# Tuning a minibinder against TonB

The starting design is a 70-residue minibinder that lays its strands, loops and second helix against the energy transducer TonB from Saprospiraceae.

Target sequence (possibly a single domain): MNWIIKALMFLIIINGIHSCKSVSQSIYPEHTGDIDFDPKLDKKDFHLCNEQRIVQYYSVKTDYLGERKEIYKQFQTKYLFDPKYSNESGYMTFRFIVNCKGETDRFRVYEIDEHYALKHFPVPLKDQLLNIAKSLNHWIPGKAEGVAYDSYYRITIKLVNGKIESIKP

Starting binder: MLSSENMKADIEIGKQTYHLKSREEVERFLKSLPPEQAVDFVEVPFEDGEPLVLPDELSPKTVLEVLRRY

Predicted starting complex, target first:
């Protein structure tokens, strides 16, 4: 038996195994809803307590001091209506992480019109509302069994003719 | 362009998130819900585009109709 032929067959098998490794990520993310670090958007000094375990806000009761009513008040007080956007209607969702210390980052913005089609609101309008979301600084980190967690939170704003109609959850 | 058979979705109902891994699973799940069930959150990632994120409290019928556009 030729030793060289056996070695070549072994190398081919190893290369074939490595070539199949990446298929699981070619079409869709492995974990739907994950927000990975993006150096173009995210702060370098924002730290997670456990990168492998970011939970949902409702599982650990992540909250804001004063609850939904205070979040709504912050948006209503800080948001400045501009008549040039009086024809803008639809939904903006901000998804972000509240870390185990109550700090926030990894904001992502998702925009749809009133018929649920993908849309881009005017950048100044979007940025105003996003900056208000980022300014919320009284988050209570989620806890379970005495342990504080990093968690995903979201805020969805309904706009009707440039005015805030509702904020959810 | 995304294949309609490879759709993945996170759907939140009643403080639970369901991770659905194909269009068949997504449609079967939505069709199994009571017509009055509020769907609390829907996110559909796309490989090279922005994810679709739907607002809170849509009916399963409305969610299904929207997702069929994609």
């Amino acid at each position: 038996m030729n030793w060289i032929i056996k070695a070549l067959m072994f190398l081919i098998i190893i290369n074939g195994i490595h070539s199949c490794k990446s298929v699981s990520q070619s079409i869709y993310p492995e974990h739907t809803g994950d927000i990975d670090f993006d150096p173009k958007l995210d702060k370098k000094d924002f730290h997670l307590c456990n990168e492998q375990r970011i939970v949902q806000y409702y599982s650990v009761k992540t909250d804001y001091l004063g609850e939904r009513k205070e979040i709504y008040k912050q948006f209503q007080t800080k948001y400045l209506f501009d008549p040039k956007y009086s024809n803008e209607s639809g939904y903006m969702t901000f998804r972000f992480i509240v870390n185990c210390k109550g700090e926030t980052d990894r904001f992502r913005v998702y925009e749809i019109d009133e018929h649920y089609a993908l849309k881009h609101f005017p950048v100044p309008l979007k940025d105003q509302l996003l900056n208000i979301a980022k300014s919320l600084n009284h988050w209570i980190p989620g806890k379970a069994e005495g342990v504080a967690y990093d968690s995903y939170y979201r805020i969805t704003i309904k706009l009707v003719n440039g005015k805030i109609e509702s904020i959810k959850p | 362009m995304l294949s309609s058979e490879n759709m993945k979705a996170d759907i939140e109902i009643g403080k639970q998130t369901y991770h659905l891994k194909s269009r068949e699973e997504v449609e079967r799940f939505l069709k199994s819900l009571p017509p009055e069930q509020a769907v609390d959150f829907v996110e559909v990632p796309f490989e090279d585009g922005e994810p679709l994120v739907l607002p809170d409290e849509l009916s399963p019928k409305t969610v299904l109709e929207v997702l069929r556009r994609y």

The binder's strands meet the target's Thr32, Tyr58, Tyr110 and Leu118, while its Leu58, Thr62 and Val66 gather around target Tyr116. Acidic binder residues form salt bridges with target Arg95, Arg154 and Lys168.

Every structure and binding effect here comes from prediction, not measurement. Each trial mutates the baseline, the best binder so far.

## 1. What does Lys15His do?

The variant is predicted to bind more tightly and becomes the baseline. Both residues rest against target Tyr58 from a binder loop. Histidine's flat ring may suit that aromatic neighbor better than a flexible lysine does.

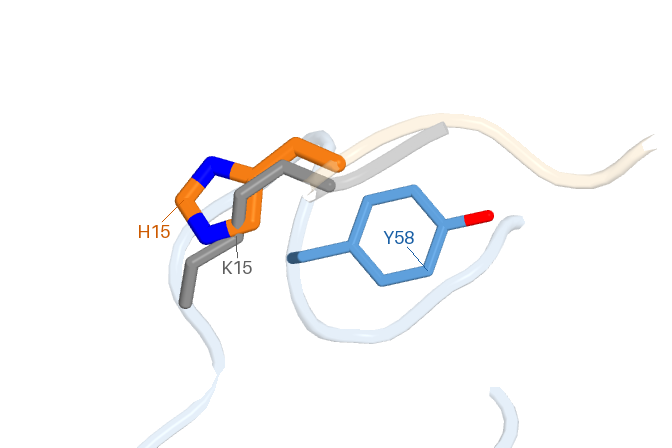
Lys15His beside target Tyr58, with the old side chain gray, the new one orange and target residues blue. These views use one predicted model apiece and draw its polar contacts as dashes; only those that persist from model to model count as bonds in the text.

## 2. How does Phe41Leu + Glu43Ser + Leu58Met fare?

It underperforms badly in silico. On the binder's third strand, Leu41 keeps target Arg154 but loses Arg95, and Ser43 gives up the salt bridge to that same Arg95. Met58 still meets target Tyr116, though the binder repositions. Shrinking two strand residues may leave this face underfilled.

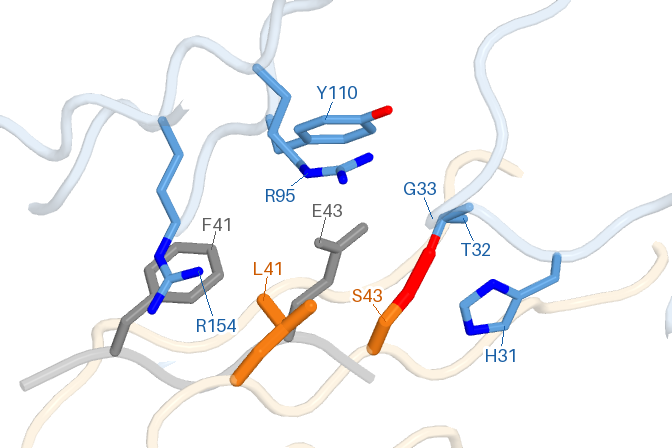
Glu43Ser and Phe41Leu near target Thr32, Arg95, Tyr110 and Arg154.

## 3. What happens with Val66Met?

Predicted binding is far weaker. Val66 sits on the second helix against target Tyr116, and with methionine the binder has no reliable placement. The longer side chain may crowd a snug spot.

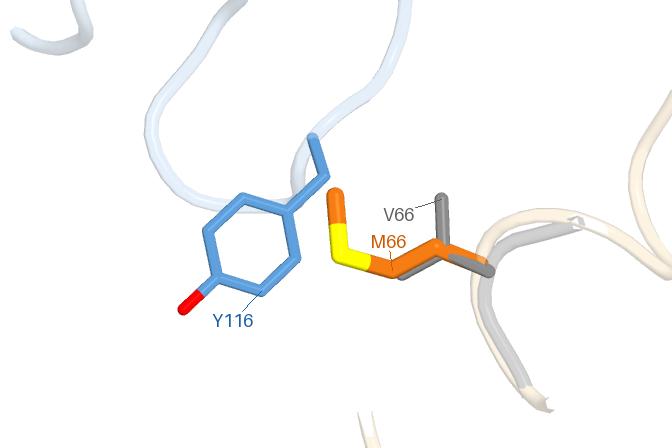
Val66Met beside target Tyr116, overlaid on the earlier pose.

## 4. What about Phe41Leu + Leu58His?

This pair is also expected to bind much more weakly. Phe41 lay against target Arg95 and Arg154, and the binder's Leu58 against target Tyr116. The variant's docking is too uncertain to show what replaces those contacts or which mutation matters more.

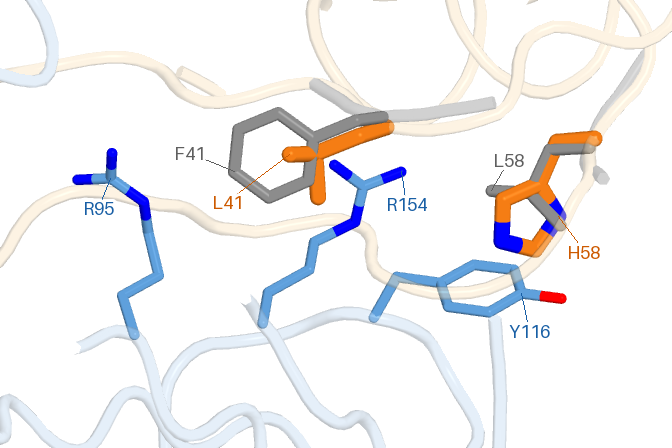
Phe41Leu and Leu58His with target Arg95, Tyr116 and Arg154, overlaid on the earlier pose.

## 5. Where does Tyr70Asn lead?

It leads to weaker predicted binding. The binder's terminal tyrosine hydrogen-bonds to the backbone of target Tyr116 and Leu118 and leans on Leu118. Asparagine makes no lasting contact, and the binder moves. Although polar, it probably lacks the reach.

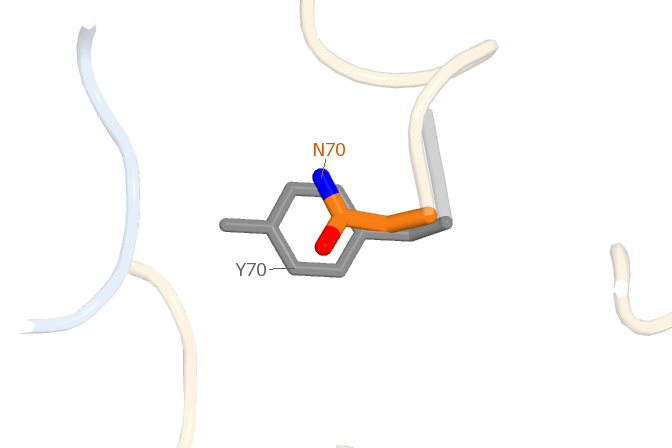
Tyr70Asn, with the old binder overlaid on the new pose and no target residue close enough to draw.

## 6. What comes of His15Gly + Asp56Glu + Val63Ile?

The trio underperforms in silico, with an altered pose. Gly15 has no side chain to offer target Tyr58. In a binder loop, Glu56 keeps the salt bridge to target Arg154 but leaves Lys168, while helix position 63 makes no lasting contact either way. Losing the histidine ring is a plausible cause, but is not isolated.

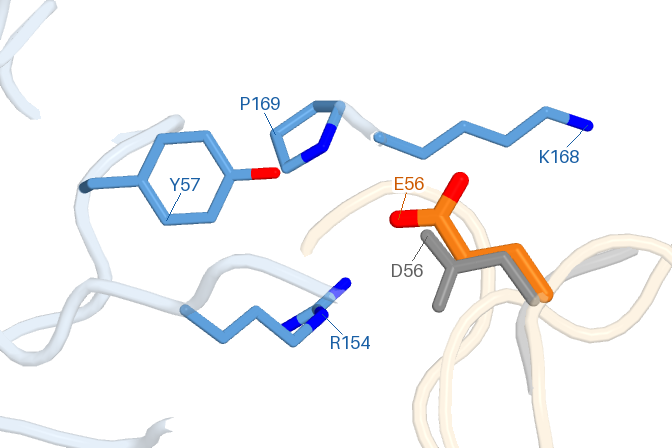
Asp56Glu near target Arg154 and Lys168, with the old binder overlaid on the new pose.

## 7. What does Phe41Leu do alone?

The binder is predicted to bind more weakly. Leucine retains target Arg154 but not Arg95, and an aromatic face may suit this arginine-rich patch better. The drop is smaller than in trials 2 and 4, suggesting that the other mutations there added to it.

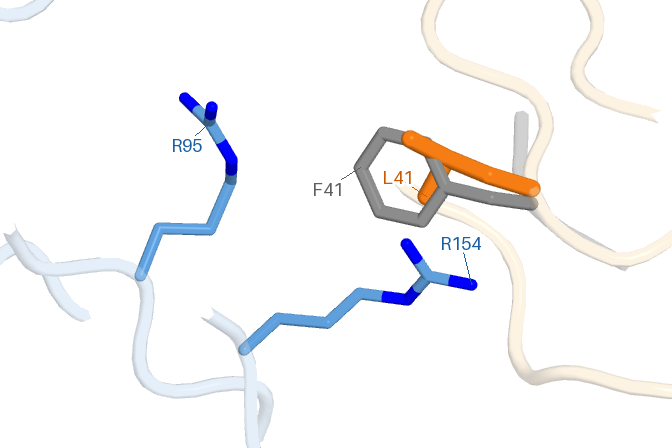
Phe41Leu with target Arg95 and Arg154.

## 8. How does His19Arg + Phe41Tyr + Asp56Glu compare?

It outperforms the baseline in silico and replaces it. Arg19, on the second strand, grazes target Tyr28 and His31 instead of Thr32. Tyr41 keeps a ring against target Arg154 but loses Arg95, so leucine's shortcoming may have been the missing ring.

Glu56 trades target Arg154 and Lys168 for hydrogen bonds to Tyr91 and Tyr116. Nearby, binder Pro55 swaps target Tyr116 for Thr156, binder Leu54 picks up Tyr116, and binder Glu57 loses its salt bridge to Lys168. No single mutation can claim the gain.

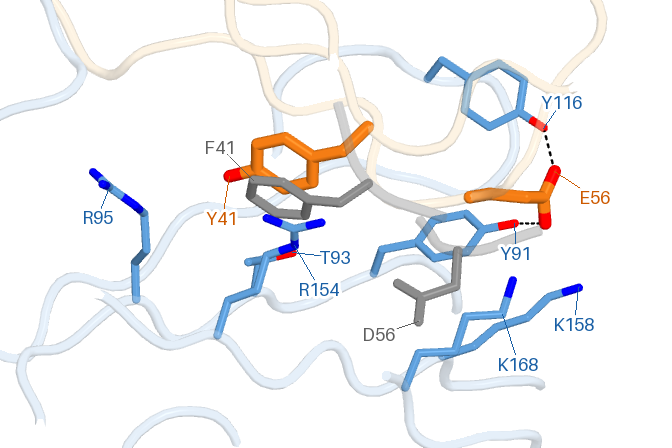
Asp56Glu and Phe41Tyr among target Tyr91, Arg95, Tyr116, Arg154 and Lys168.

## 9. What is the effect of Glu43Ser + Val66Leu?

Predicted binding falls sharply. Glu43 only brushed target Arg95 and Tyr110 in this baseline, and serine just skims Thr32. Leu66 still meets target Tyr116, but the binder shifts and its Tyr70 loses the hydrogen bonds to the target backbone. Extra bulk at 66 may be responsible, although Ser43 also featured in an earlier large drop.

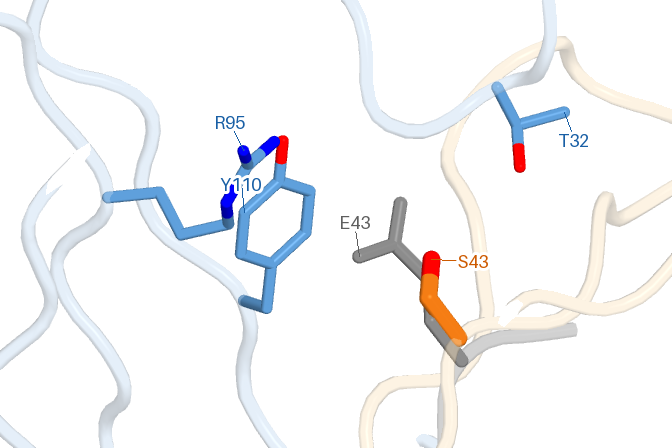
Glu43Ser near target Thr32, Arg95 and Tyr110.

## 10. How about Phe46Arg + Glu56Asp + Val66Ala?

This variant is expected to bind more weakly. Arg46, on the third strand, makes fuller contact with target Leu118, and Ala66 still touches target Tyr116. Asp56 leaves the target's tyrosines for Arg154 and Lys168 as the binder resettles. Regaining a salt bridge evidently guarantees nothing, though the contacts reveal no single cause.

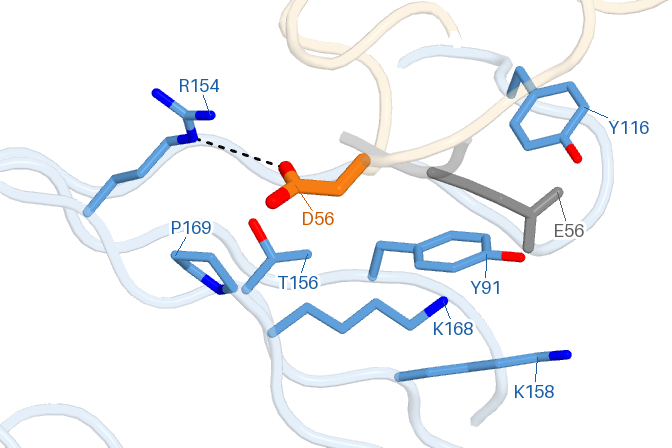
Glu56Asp among target Tyr91, Tyr116, Arg154 and Lys168.

## 11. What follows from Leu52Met + Glu56Asp + Tyr70Met?

The design underperforms by a wide margin in silico. Met52, on the fourth strand, preserves contact with target Leu118, and Asp56 again returns to target Arg154 and Lys168. Met70 cannot replace tyrosine's hydrogen bonds and loses hold of the target, which probably contributes, given trial 5.

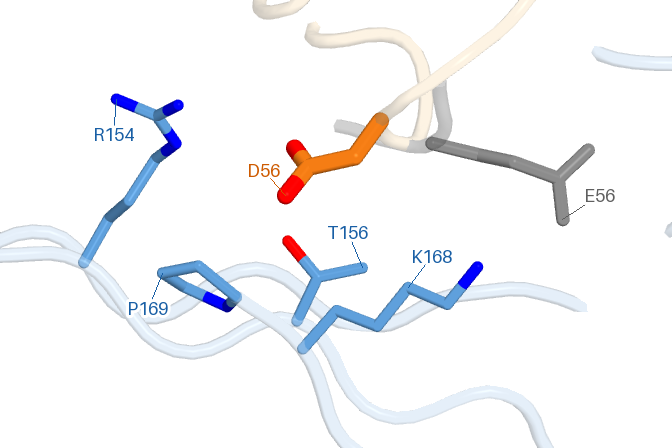
Glu56Asp near target Arg154 and Lys168, with the old binder overlaid on the new pose.

## 12. What does Leu20Lys do?

Predicted binding is essentially unchanged, and the baseline stays. Leu20, on the second strand, only grazes target Tyr28, and lysine makes no lasting contact. There seems little to lose at this edge.

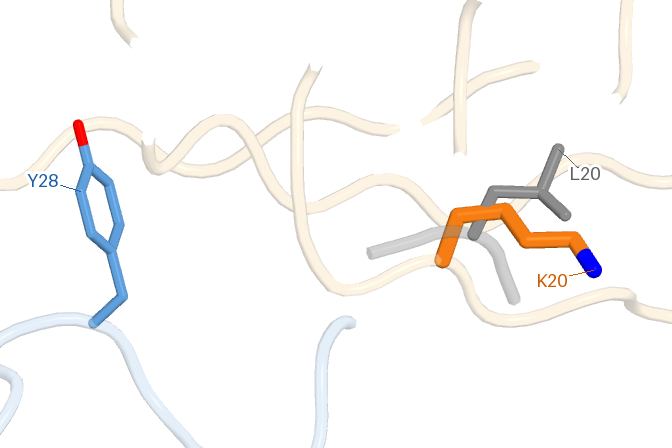
Leu20Lys near target Tyr28.

## 13. How does Glu25Ala + Glu43Gln + Tyr70Phe perform?

It underperforms in silico. Ala25, on the first helix, drops a faint contact with target Tyr28, while Gln43 stays loosely near target Arg95 and Tyr110. Phe70 keeps the ring but loses the backbone hydrogen bonds, suggesting that tyrosine's hydroxyl matters. The binder also shifts, and its Glu56 leaves target Tyr91.

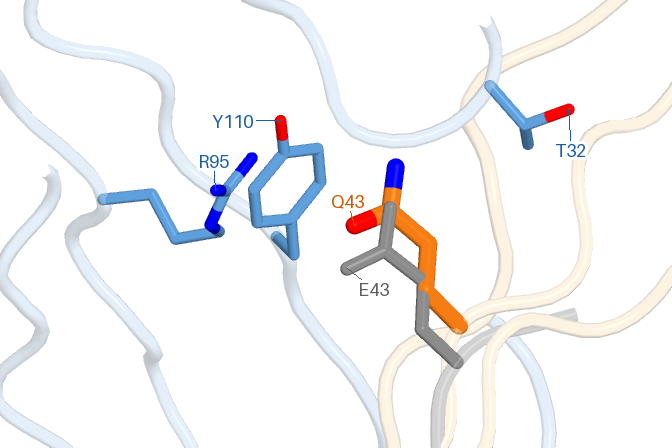
Glu43Gln near target Thr32, Arg95 and Tyr110.

## 14. What happens with Pro55Gln?

The variant is predicted to bind far more weakly. Pro55 nestles against target Tyr91 and Thr156, whereas glutamine leaves Tyr91 and hydrogen-bonds to target Arg154 and Thr156. Those bonds apparently cannot make up for proline's compact fit or its stiffening of the binder loop.

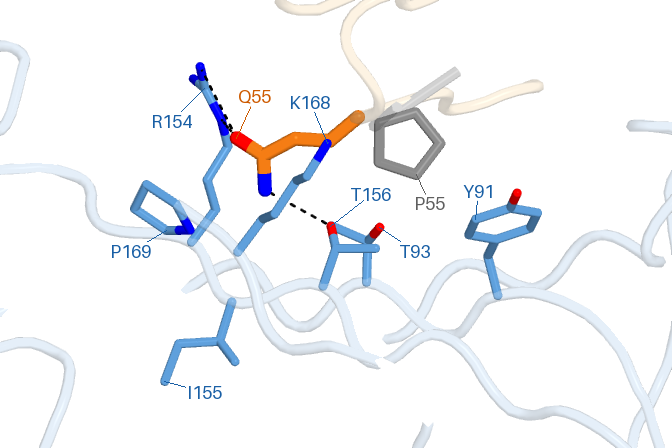
Pro55Gln among target Tyr91, Arg154 and Thr156.

## 15. And Lys8His?

It performs about the same in silico, so it is not kept. Lys8, on the first strand, has no lasting target contact in the baseline. Histidine skims target Tyr28 and Thr32, probably too lightly to matter.

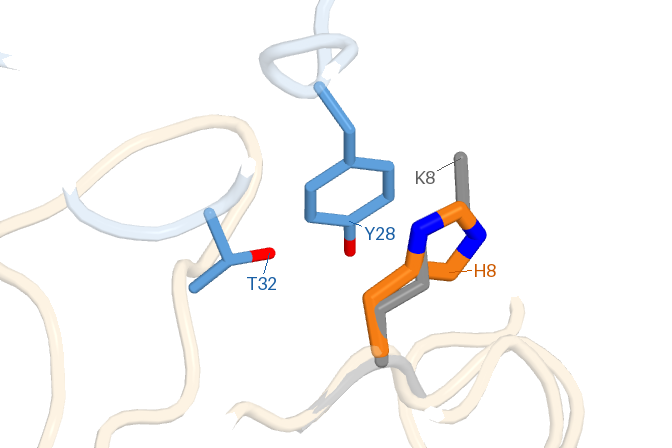
Lys8His near target Tyr28 and Thr32, with the old binder overlaid on the new pose.

## 16. What does Leu20Gln + Glu43Gln + Glu56Asn change?

Predicted binding holds roughly level, and the baseline stands. Gln20 leaves target Tyr28, and Gln43 makes only light contacts. Asn56 gives up the hydrogen bonds to target Tyr91 and Tyr116 and rests against Lys168, while binder Glu57 regains its salt bridge in an adjusted pose. Glu56's hydrogen bonds therefore look replaceable.

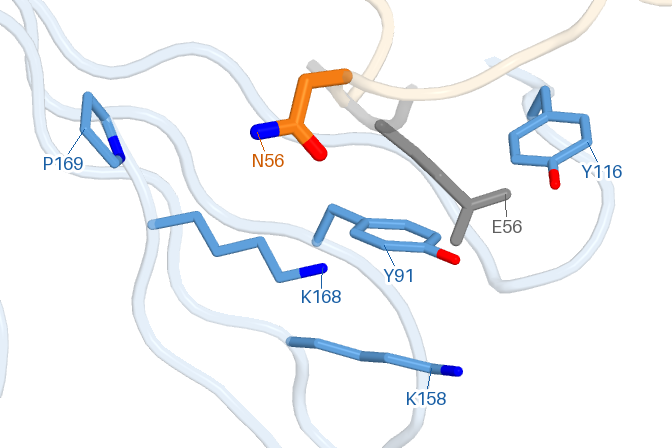
Glu56Asn among target Tyr91, Tyr116 and Lys168.

## 17. How does Glu43Phe + Pro45Ser fare?

The pair is predicted to bind more tightly and is kept. Where glutamate made glancing contacts, Phe43 fits against target Thr32, Gly33, Arg95 and Tyr110. Further along the strand, Ser45 turns proline's contact with target Thr32 into a hydrogen bond. Binder Arg19 also settles against target His31, and binder Glu50 hydrogen-bonds to target His120 and no longer sits near the like-charged Glu111. Better filling is a plausible explanation, though neither mutation appears alone.

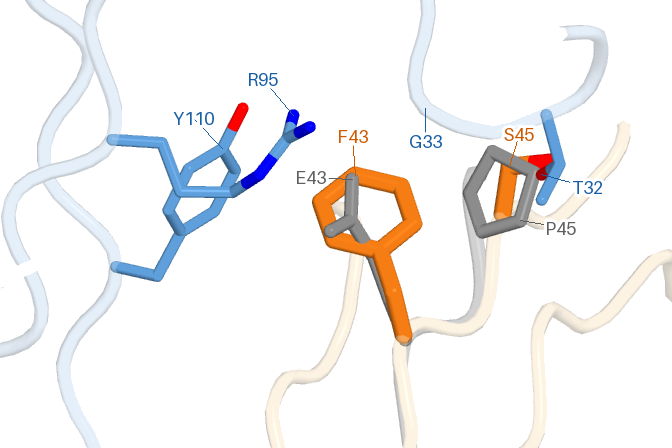
Glu43Phe and Pro45Ser with target Thr32, Gly33, Arg95 and Tyr110, the old binder overlaid on the new pose.

## What does this target want?

The best design carries Lys15His + His19Arg + Phe41Tyr + Glu43Phe + Pro45Ser + Asp56Glu. It far outperforms the start in silico, with a confidently modelled interface.

Final binder: MLSSENMKADIEIGHQTYRLKSREEVERFLKSLPPEQAVDYVFVSFEDGEPLVLPEELSPKTVLEVLRRY

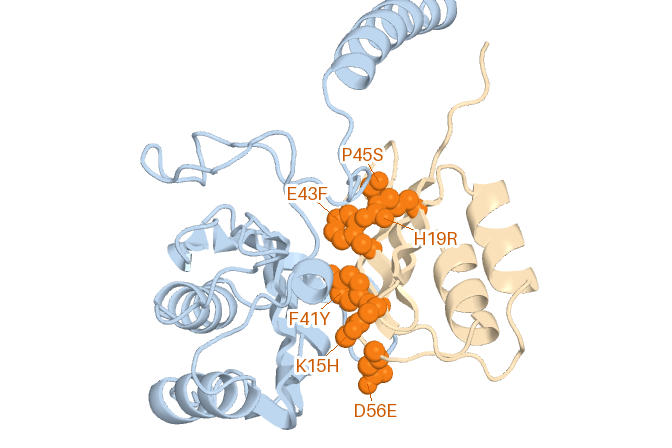
The final complex, with the target pale blue, the binder pale orange and side chains that differ from the start as orange spheres.

The predictions favor rings along the binder's contact face: histidine at 15 against target Tyr58, an aromatic at 41 against target Arg154, and phenylalanine at 43 between target Thr32, Arg95 and Tyr110, paired with a hydrogen-bonding serine at 45.

They also favor keeping Pro55 against target Tyr91, compact Val66 against target Tyr116, and Tyr70 reaching the target backbone at Tyr116 and Leu118. Binder position 56 accepts more than one polar arrangement, while 8 and 20 look tolerant.

The changes to avoid, by these predictions, are leucine at 41, longer side chains at 66, replacing Pro55 or Tyr70 and, less certainly, serine at 43. An added hydrogen bond or salt bridge seems a poor trade when it costs a close fit.